Side-chain substitutions in a minibinder for an abasic site processing protein

The target is an abasic site processing protein from Alphaproteobacteria, or possibly one domain of it. The binder is an 86-residue helical miniprotein.

Target sequence: MCGRFAVTLPPAAMAQLFRAAPANDLPPVPNYNVCPTTQIHVVQEAEGRRLVAMRWGFIPHWYKTPGDGPLLINARAETIAEKPAFRVASRARRCLIPAAGFYEWTKDAAGNRLPWYISRSDGDPLVMAGVWQDWEHDGATLRTCAIVTCGANTPMTRIHHRMPVVLETRDWGKWLGEEGHGAATLMVPAPDAALRFHRVATTVNSNRASGPELIDEVIETP

Starting binder sequence: DLKIEDLKKPEDVEEYIASFGSPFHNNLLRHIKKKREKAGRPFTLDEVVITVGEYLILAGDDNKDLLEILEKFGYEIINDKVIKTR

Modelled complex:
Amino acid sequence: MCGRFAVTLPPAAMAQLFRAAPANDLPPVPNYNVCPTTQIHVVQEAEGRRLVAMRWGFIPHWYKTPGDGPLLINARAETIAEKPAFRVASRARRCLIPAAGFYEWTKDAAGNRLPWYISRSDGDPLVMAGVWQDWEHDGATLRTCAIVTCGANTPMTRIHHRMPVVLETRDWGKWLGEEGHGAATLMVPAPDAALRFHRVATTVNSNRASGPELIDEVIETP
Amino acid sequence: DLKIEDLKKPEDVEEYIASFGSPFHNNLLRHIKKKREKAGRPFTLDEVVITVGEYLILAGDDNKDLLEILEKFGYEIINDKVIKTR
């Protein structure tokens, strides 16, 4: 499950990077511990690219409340086109979810949860494929999204068997629907060399933890 | 704190899930509560574990800690079904 990440790029720099018009109510950055159900930065295409906030937790149109069913923070690439919740969004409502990097956990022999920070090897922003949906209830609209996931590449399997779909800059337009068809071909694991991994302190195990030290490498190893 | 080895009763499983404190795990606990209320009776251990597995299928998520619960009690997710394998 890809359920925690960091965002460090200022919103103006995000807008410039994506060539996207920024909304006024973007979440504050930096955030070294982005959690499900919070507002996150999303790039969508709607008569031009827009940088907006959306709830991380996709809400199918048939939910009567946000808690009416399971919390949908990920959409599996292997079934996204078939699952009723995601089928239409996978074709018509794709988005980009920028991050500095994301967290995943291993367990040691004693069962302790050991966090890893995963980021691009080249140091550029890690841009995840997403899908989104407006959820309307009692005349109000809530914009919601999920991260598209796939099977892990070989290096990532040492940490977890799943990973987010990471998009290269040249593929952003195709995923957003600006460049015709073929977005399905992008739902693959990143090349083995694309990501780097380091251990971080267990402080991030708490959803309440904050601060830039959360992504600091733990130099002491087992 | 509860470890996977310590889970013997329905409430142990729910306490274990609660210990993660995340919105995902809290949503799962609410899902279990709703199913139990609809049933109108206490859940057995197997019913809690099956509900966890069904939640993972619906959420489309391979949460490592929740999958370990299934494994402990002899369940697997096969072709979008929660199957007792031992």

The site on the target is built mostly from loops and strands. It includes the N-terminal Met1, a loop running from Gly67 to Ile73, and the basic residues Arg76, Lys83, Lys107, Arg113 and Arg162. All structures and binding effects here are model predictions, and experiments might show otherwise.

Each design makes one substitution in the template, the best design so far, which at first is the starting binder.

What happens when we change glutamate 68 to asparagine, in the binder's fourth helix?

Result: The design is less likely to bind, by the model, and the template stands. Glu68 lies against the target's Lys107 and forms a salt bridge with it. Asparagine is shorter and neutral, so losing that charge pair is a plausible cause, though the variant cannot be placed reliably on the target.

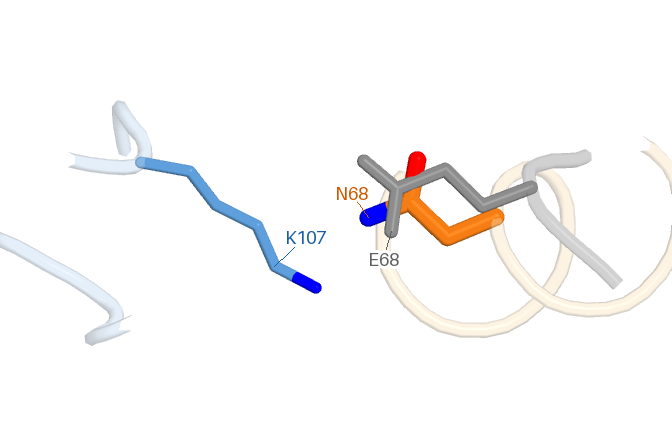
Glutamate 68 to asparagine beside the target's Lys107, with the old side chain gray, the new one orange and the target residue blue. The close-ups each come from a single predicted structure, whose polar contacts are dashed; a bond that most other predictions lack is treated as absent in the text.

In the same helix, what does changing aspartate 65 to glutamate do?

Result: It is expected to reduce affinity, so Asp65 stays. Aspartate makes salt bridges with the target's Lys107 and Arg113, whereas glutamate keeps only Arg113. The binder's Asp62 also stops resting against the target's Arg162. Since the charge is unchanged, the extra methylene probably puts the carboxylate out of position.

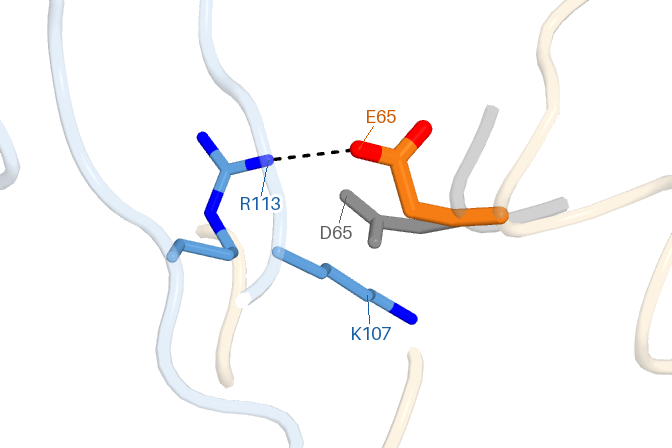
Aspartate 65 to glutamate, with the target's Lys107 and Arg113.

How about histidine 31 to phenylalanine, in the second helix?

Result: By the model, this design is more likely to bind, and it becomes the template. His31 has no lasting contact with the target, while Phe31 settles against the target's Pro70. Proline's ring is a good partner for an aromatic face, and the less polar phenylalanine probably suits it better.

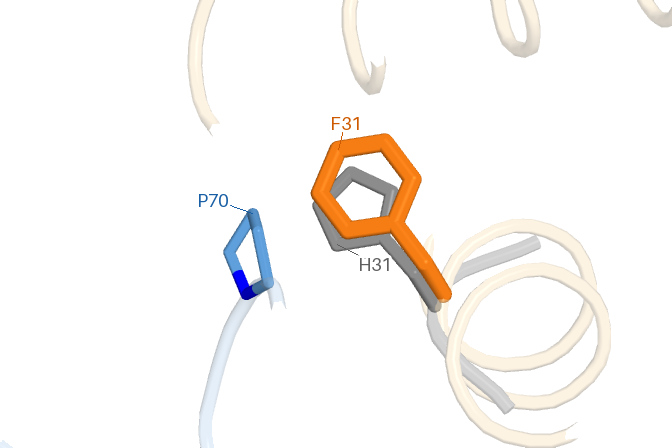
Histidine 31 to phenylalanine, with the target's Pro70.

In the loop between the binder's third and fourth helices, what follows from changing aspartate 61 to asparagine?

Result: The substitution is expected to enhance affinity and is carried forward. Both side chains lie against the target's Met1, but Asn61 adds a hydrogen bond to the target's Asn74. An amide has nearly the shape of a carboxylate, yet it can donate hydrogen bonds and is less costly to bury, either of which may explain the gain.

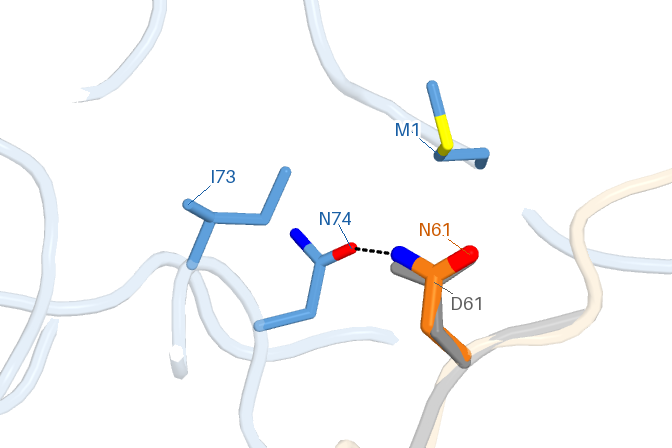
Aspartate 61 to asparagine, with the target's Met1, Ile73 and Asn74.

What would you expect from asparagine 63 to tyrosine, further along that loop?

Result: The model makes this design far less likely to bind, and Asn63 is kept. Asparagine only grazes the target's Met1, whereas tyrosine presses against it, so the contacts do not explain the drop. The loop may have trouble accommodating so large a ring.

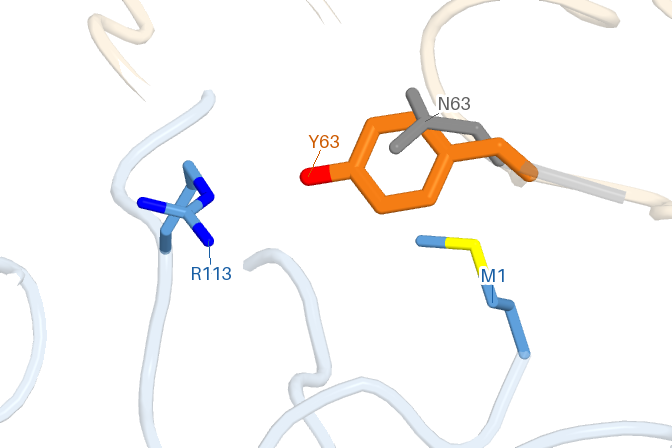
Asparagine 63 to tyrosine, with the target's Met1 and Arg113.

Back in the second helix, how does lysine 34 to tyrosine fare?

Result: A large reduction in affinity is expected, and the template is unchanged. Lys34 forms a salt bridge with the target's Asp68 and a hydrogen bond to its backbone. Tyr34 finds no steady partner. A rigid, neutral ring presumably cannot replace a flexible, positive side chain at this acidic spot.

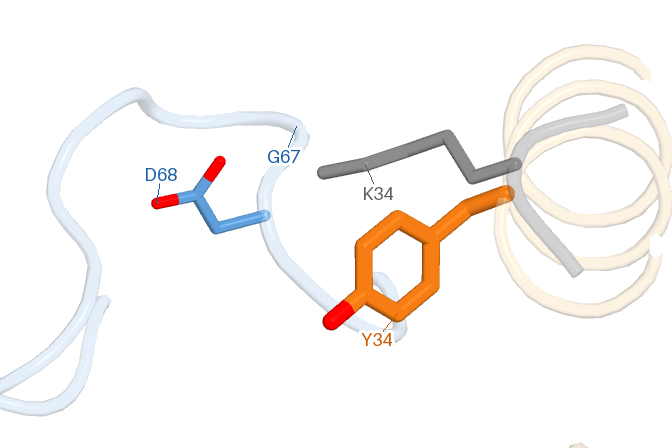
Lysine 34 to tyrosine, with the target's Gly67 and Asp68.

What if we change aspartate 80 to serine, in a loop near the binder's C-terminus?

Result: Binding becomes less likely, by the model, so Asp80 remains. Its salt bridge with the target's Lys83 disappears, and the small, uncharged serine makes no stable contact in its place. That lost pairing is the likely cost.

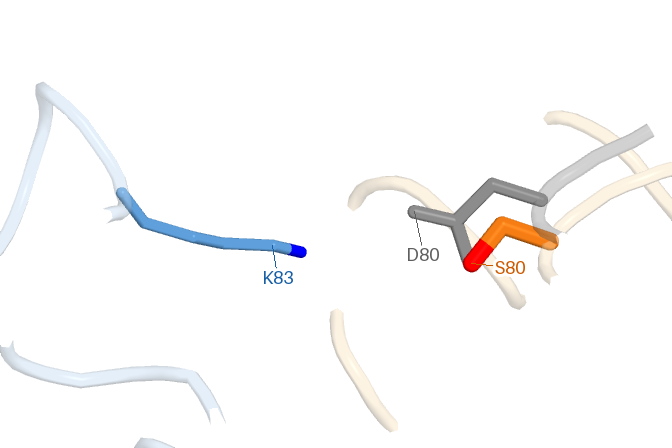
Aspartate 80 to serine, with the target's Lys83.

What comes of changing aspartate 62 to valine, in the loop after the third helix?

Result: This is expected to reduce affinity sharply, and it is set aside. Asp62 forms a salt bridge with the target's Arg76, and it both touches and hydrogen-bonds to the target's His161. The variant has no dependable predicted position, but valine's hydrocarbon side chain could supply neither polar interaction.

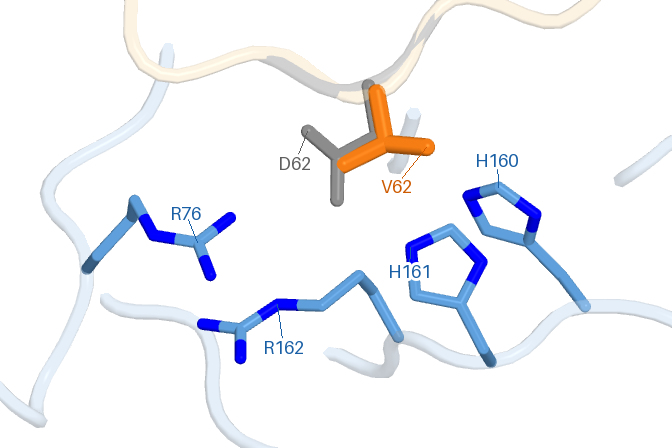
Aspartate 62 to valine, laid onto the template's pose, with the target's Arg76, His160, His161 and Arg162.

And proline 23 to asparagine, early in the second helix?

Result: The design is less likely to bind, according to the model, and Pro23 stays. Proline only brushes the target's Pro36, Thr37, Leu71 and Asn207, while asparagine sits against Thr37 and hydrogen-bonds to it. The contacts therefore do not account for the loss. Proline's rigidity may help to shape the start of this helix.

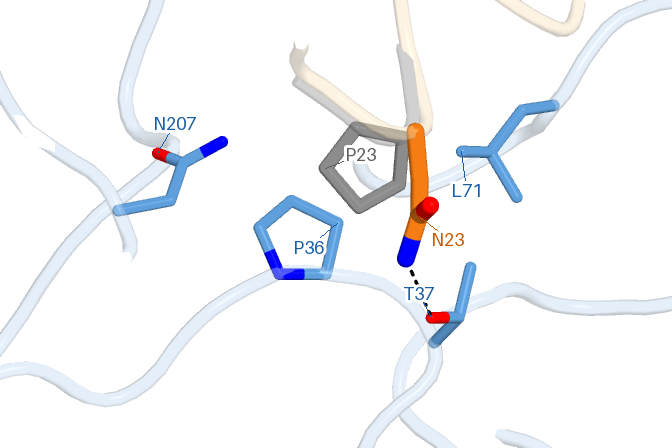
Proline 23 to asparagine, with the target's Pro36, Thr37, Leu71 and Asn207.

In the third helix, what is the effect of leucine 58 to phenylalanine?

Result: Expected affinity is about the same, so the template keeps Leu58. Leucine rests on the target's Pro70, and phenylalanine holds that contact while also reaching the target's Tyr63 and Leu72. There seems to be room for the ring, but touching more surface brings no clear advantage.

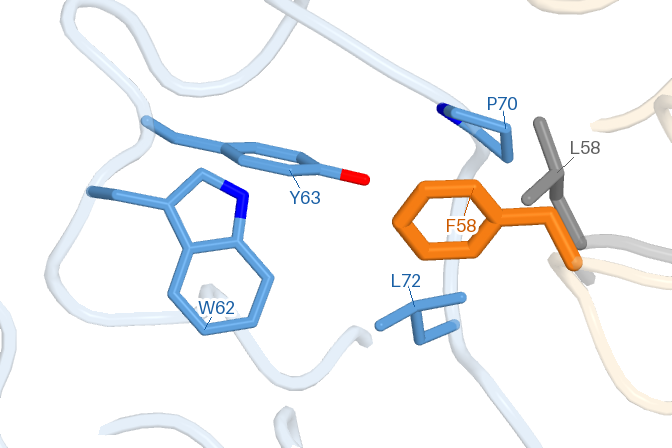
Leucine 58 to phenylalanine, with the target's Trp62, Tyr63, Pro70 and Leu72.

What about phenylalanine 24 to tyrosine, in the second helix?

Result: By the model, this design is about as likely to bind as the template, which retains Phe24. Phenylalanine here only skims the target's Leu71, whereas tyrosine leans on the target's Met1. Elsewhere, the binder's Asn61 gains packing against the target's Asn74, and its Asp62 gains a backbone hydrogen bond with the target's His160. Why these additions yield no benefit is unclear.

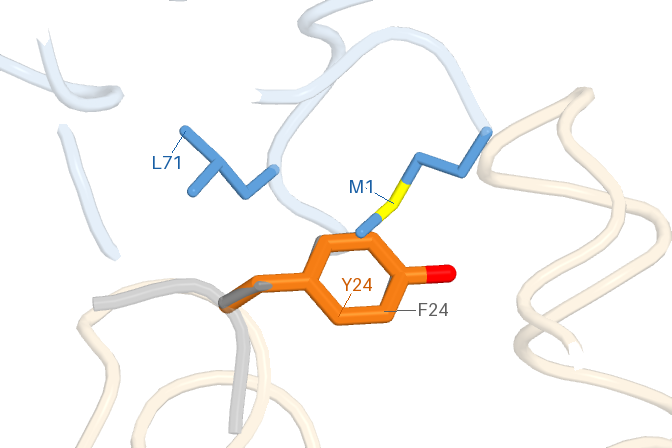
Phenylalanine 24 to tyrosine, with the target's Met1 and Leu71.

How does the binder respond to glycine 21 to tyrosine, in the loop between its first two helices?

Result: Little change in affinity is expected, and Gly21 remains. Either residue makes a backbone hydrogen bond with the target's Asn207, and the ring adds no contact. An interaction made through the main chain can survive a change of side chain, which probably explains the tolerance.

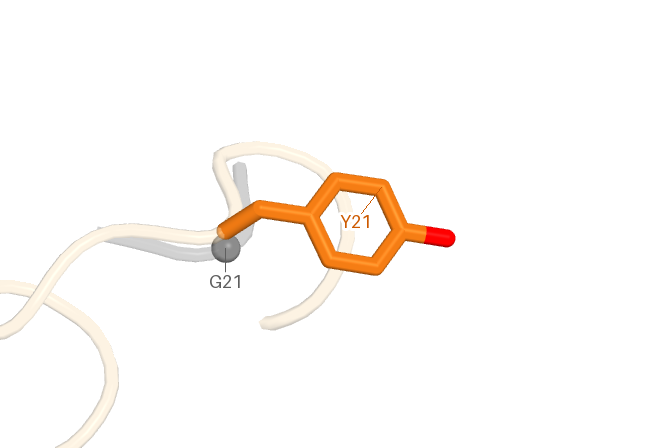
Glycine 21 to tyrosine, with no target residue near enough to be drawn.

Returning to the loop after the third helix, what do you predict for aspartate 62 to asparagine?

Result: The design is far less likely to bind, by the model, so Asp62 is retained. Aspartate engages the target's Arg76 and His161, while the variant cannot be positioned with any certainty. Asparagine preserves size and polarity but cannot form a salt bridge. Since valine also fares very poorly, the negative charge appears to be what matters.

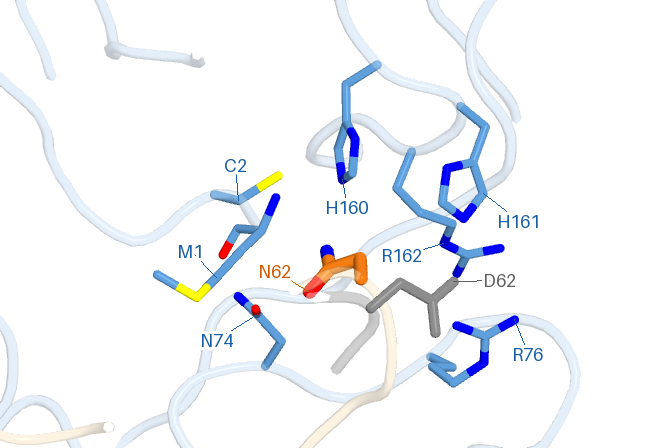
Aspartate 62 to asparagine, laid onto the template's pose, with target residues including Arg76, His161 and Arg162.

In the same loop, what happens with glycine 60 to histidine?

Result: Enhanced affinity is expected, and this design becomes the template. Gly60 makes only glancing contact with the target's Asn74 and Arg76. His60 lies against the target's Lys83 and Phe86, and the binder's Asp62 gains a salt bridge to the target's Arg162. The ring may both cover unused surface and settle the loop.

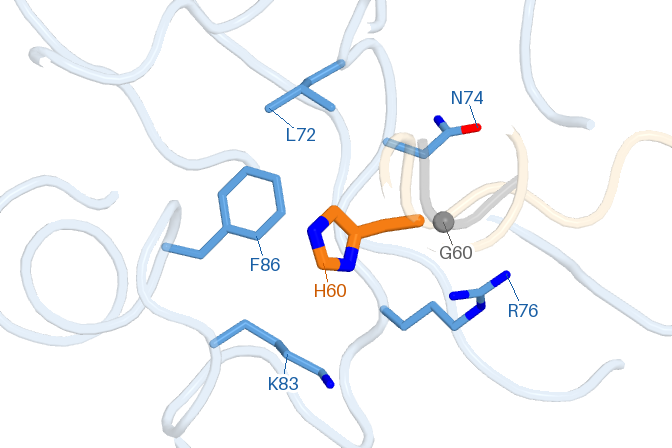
Glycine 60 to histidine, with the target's Leu72, Asn74, Arg76, Lys83 and Phe86.

What does phenylalanine 31 to tyrosine do in the second helix?

Result: The modelled likelihood of binding hardly moves, and Phe31 stays. Both rings rest on the target's Pro70. This suggests that the shared benzene ring does the work and the hydroxyl adds little.

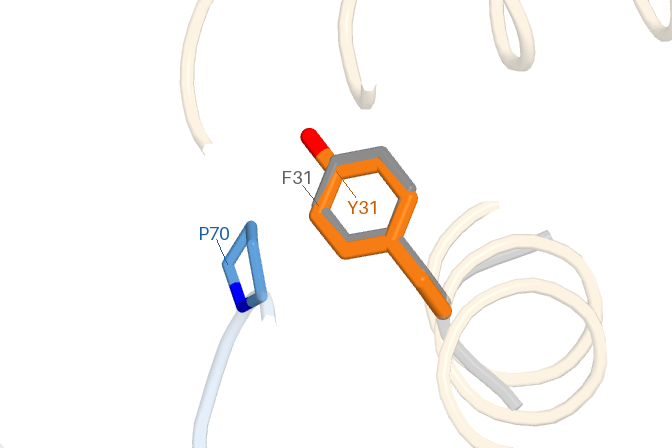
Phenylalanine 31 to tyrosine, with the target's Pro70.

At the start of the fourth helix, how does lysine 64 to valine turn out?

Result: It is expected to reduce affinity, so Lys64 is kept. Lysine hydrogen-bonds to the backbone of the target's Trp105 and Ile159, whereas valine merely lies against the target's His160. The salt bridge from the binder's Asp62 to the target's Arg162 is lost too. The position probably needs lysine's reach and its hydrogen-bonding tip.

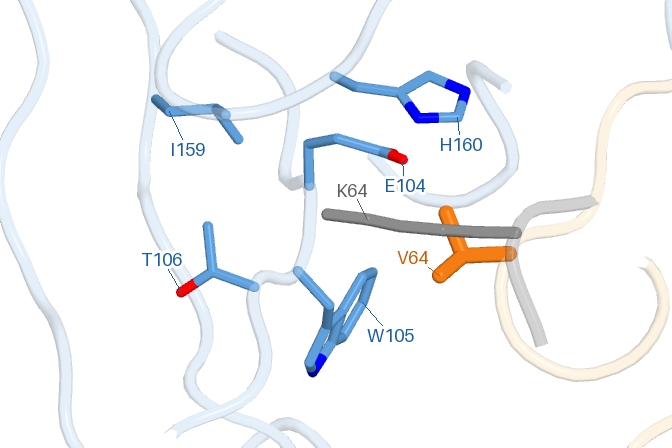
Lysine 64 to valine, with target residues including Trp105, Ile159 and His160.

The best design overall combines histidine 31 to phenylalanine, aspartate 61 to asparagine and glycine 60 to histidine. By the model, it is far more likely to bind than the starting binder, and its interface is predicted with confidence.

Final binder sequence: DLKIEDLKKPEDVEEYIASFGSPFHNNLLRFIKKKREKAGRPFTLDEVVITVGEYLILAHNDNKDLLEILEKFGYEIINDKVIKTR

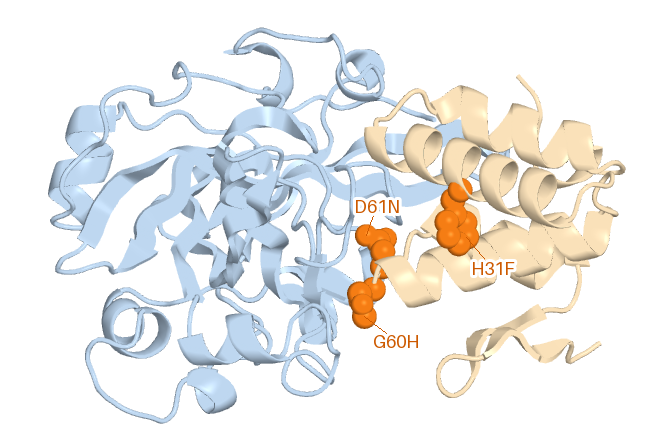
The whole final complex, with the target pale blue, the binder pale orange and the side chains that differ from the start as orange spheres.

What, then, does this target want from a binder? The predictions favor acidic side chains facing its basic residues: the binder's Asp62 above all, paired with Arg76 and Arg162, then Asp65 with Lys107 and Arg113, Glu68 with Lys107, and Asp80 with Lys83. The preference is local, since binder position 61 does better with a neutral amide facing the target's Asn74. Lysine is favored at binder position 64, where it reaches the target's backbone, and at 34, although its earlier pairing with the target's Asp68 is not among the final design's contacts.

The predictions also favor phenylalanine or tyrosine at binder position 31 and leucine or phenylalanine at 58, all against the target's Pro70, with histidine at 60 against the target's Lys83 and Phe86. The binder's Asn27 and Tyr55 hydrogen-bond to the backbone of the Pro70 loop, though neither is varied here.

Tyrosine is tolerated at binder positions 21 and 24, but the predictions argue against it at 34 and 63. They also weigh against neutralizing the paired acids, lengthening Asp65, putting valine at 64 or exchanging Pro23 for asparagine, even where the new side chain makes a contact of its own.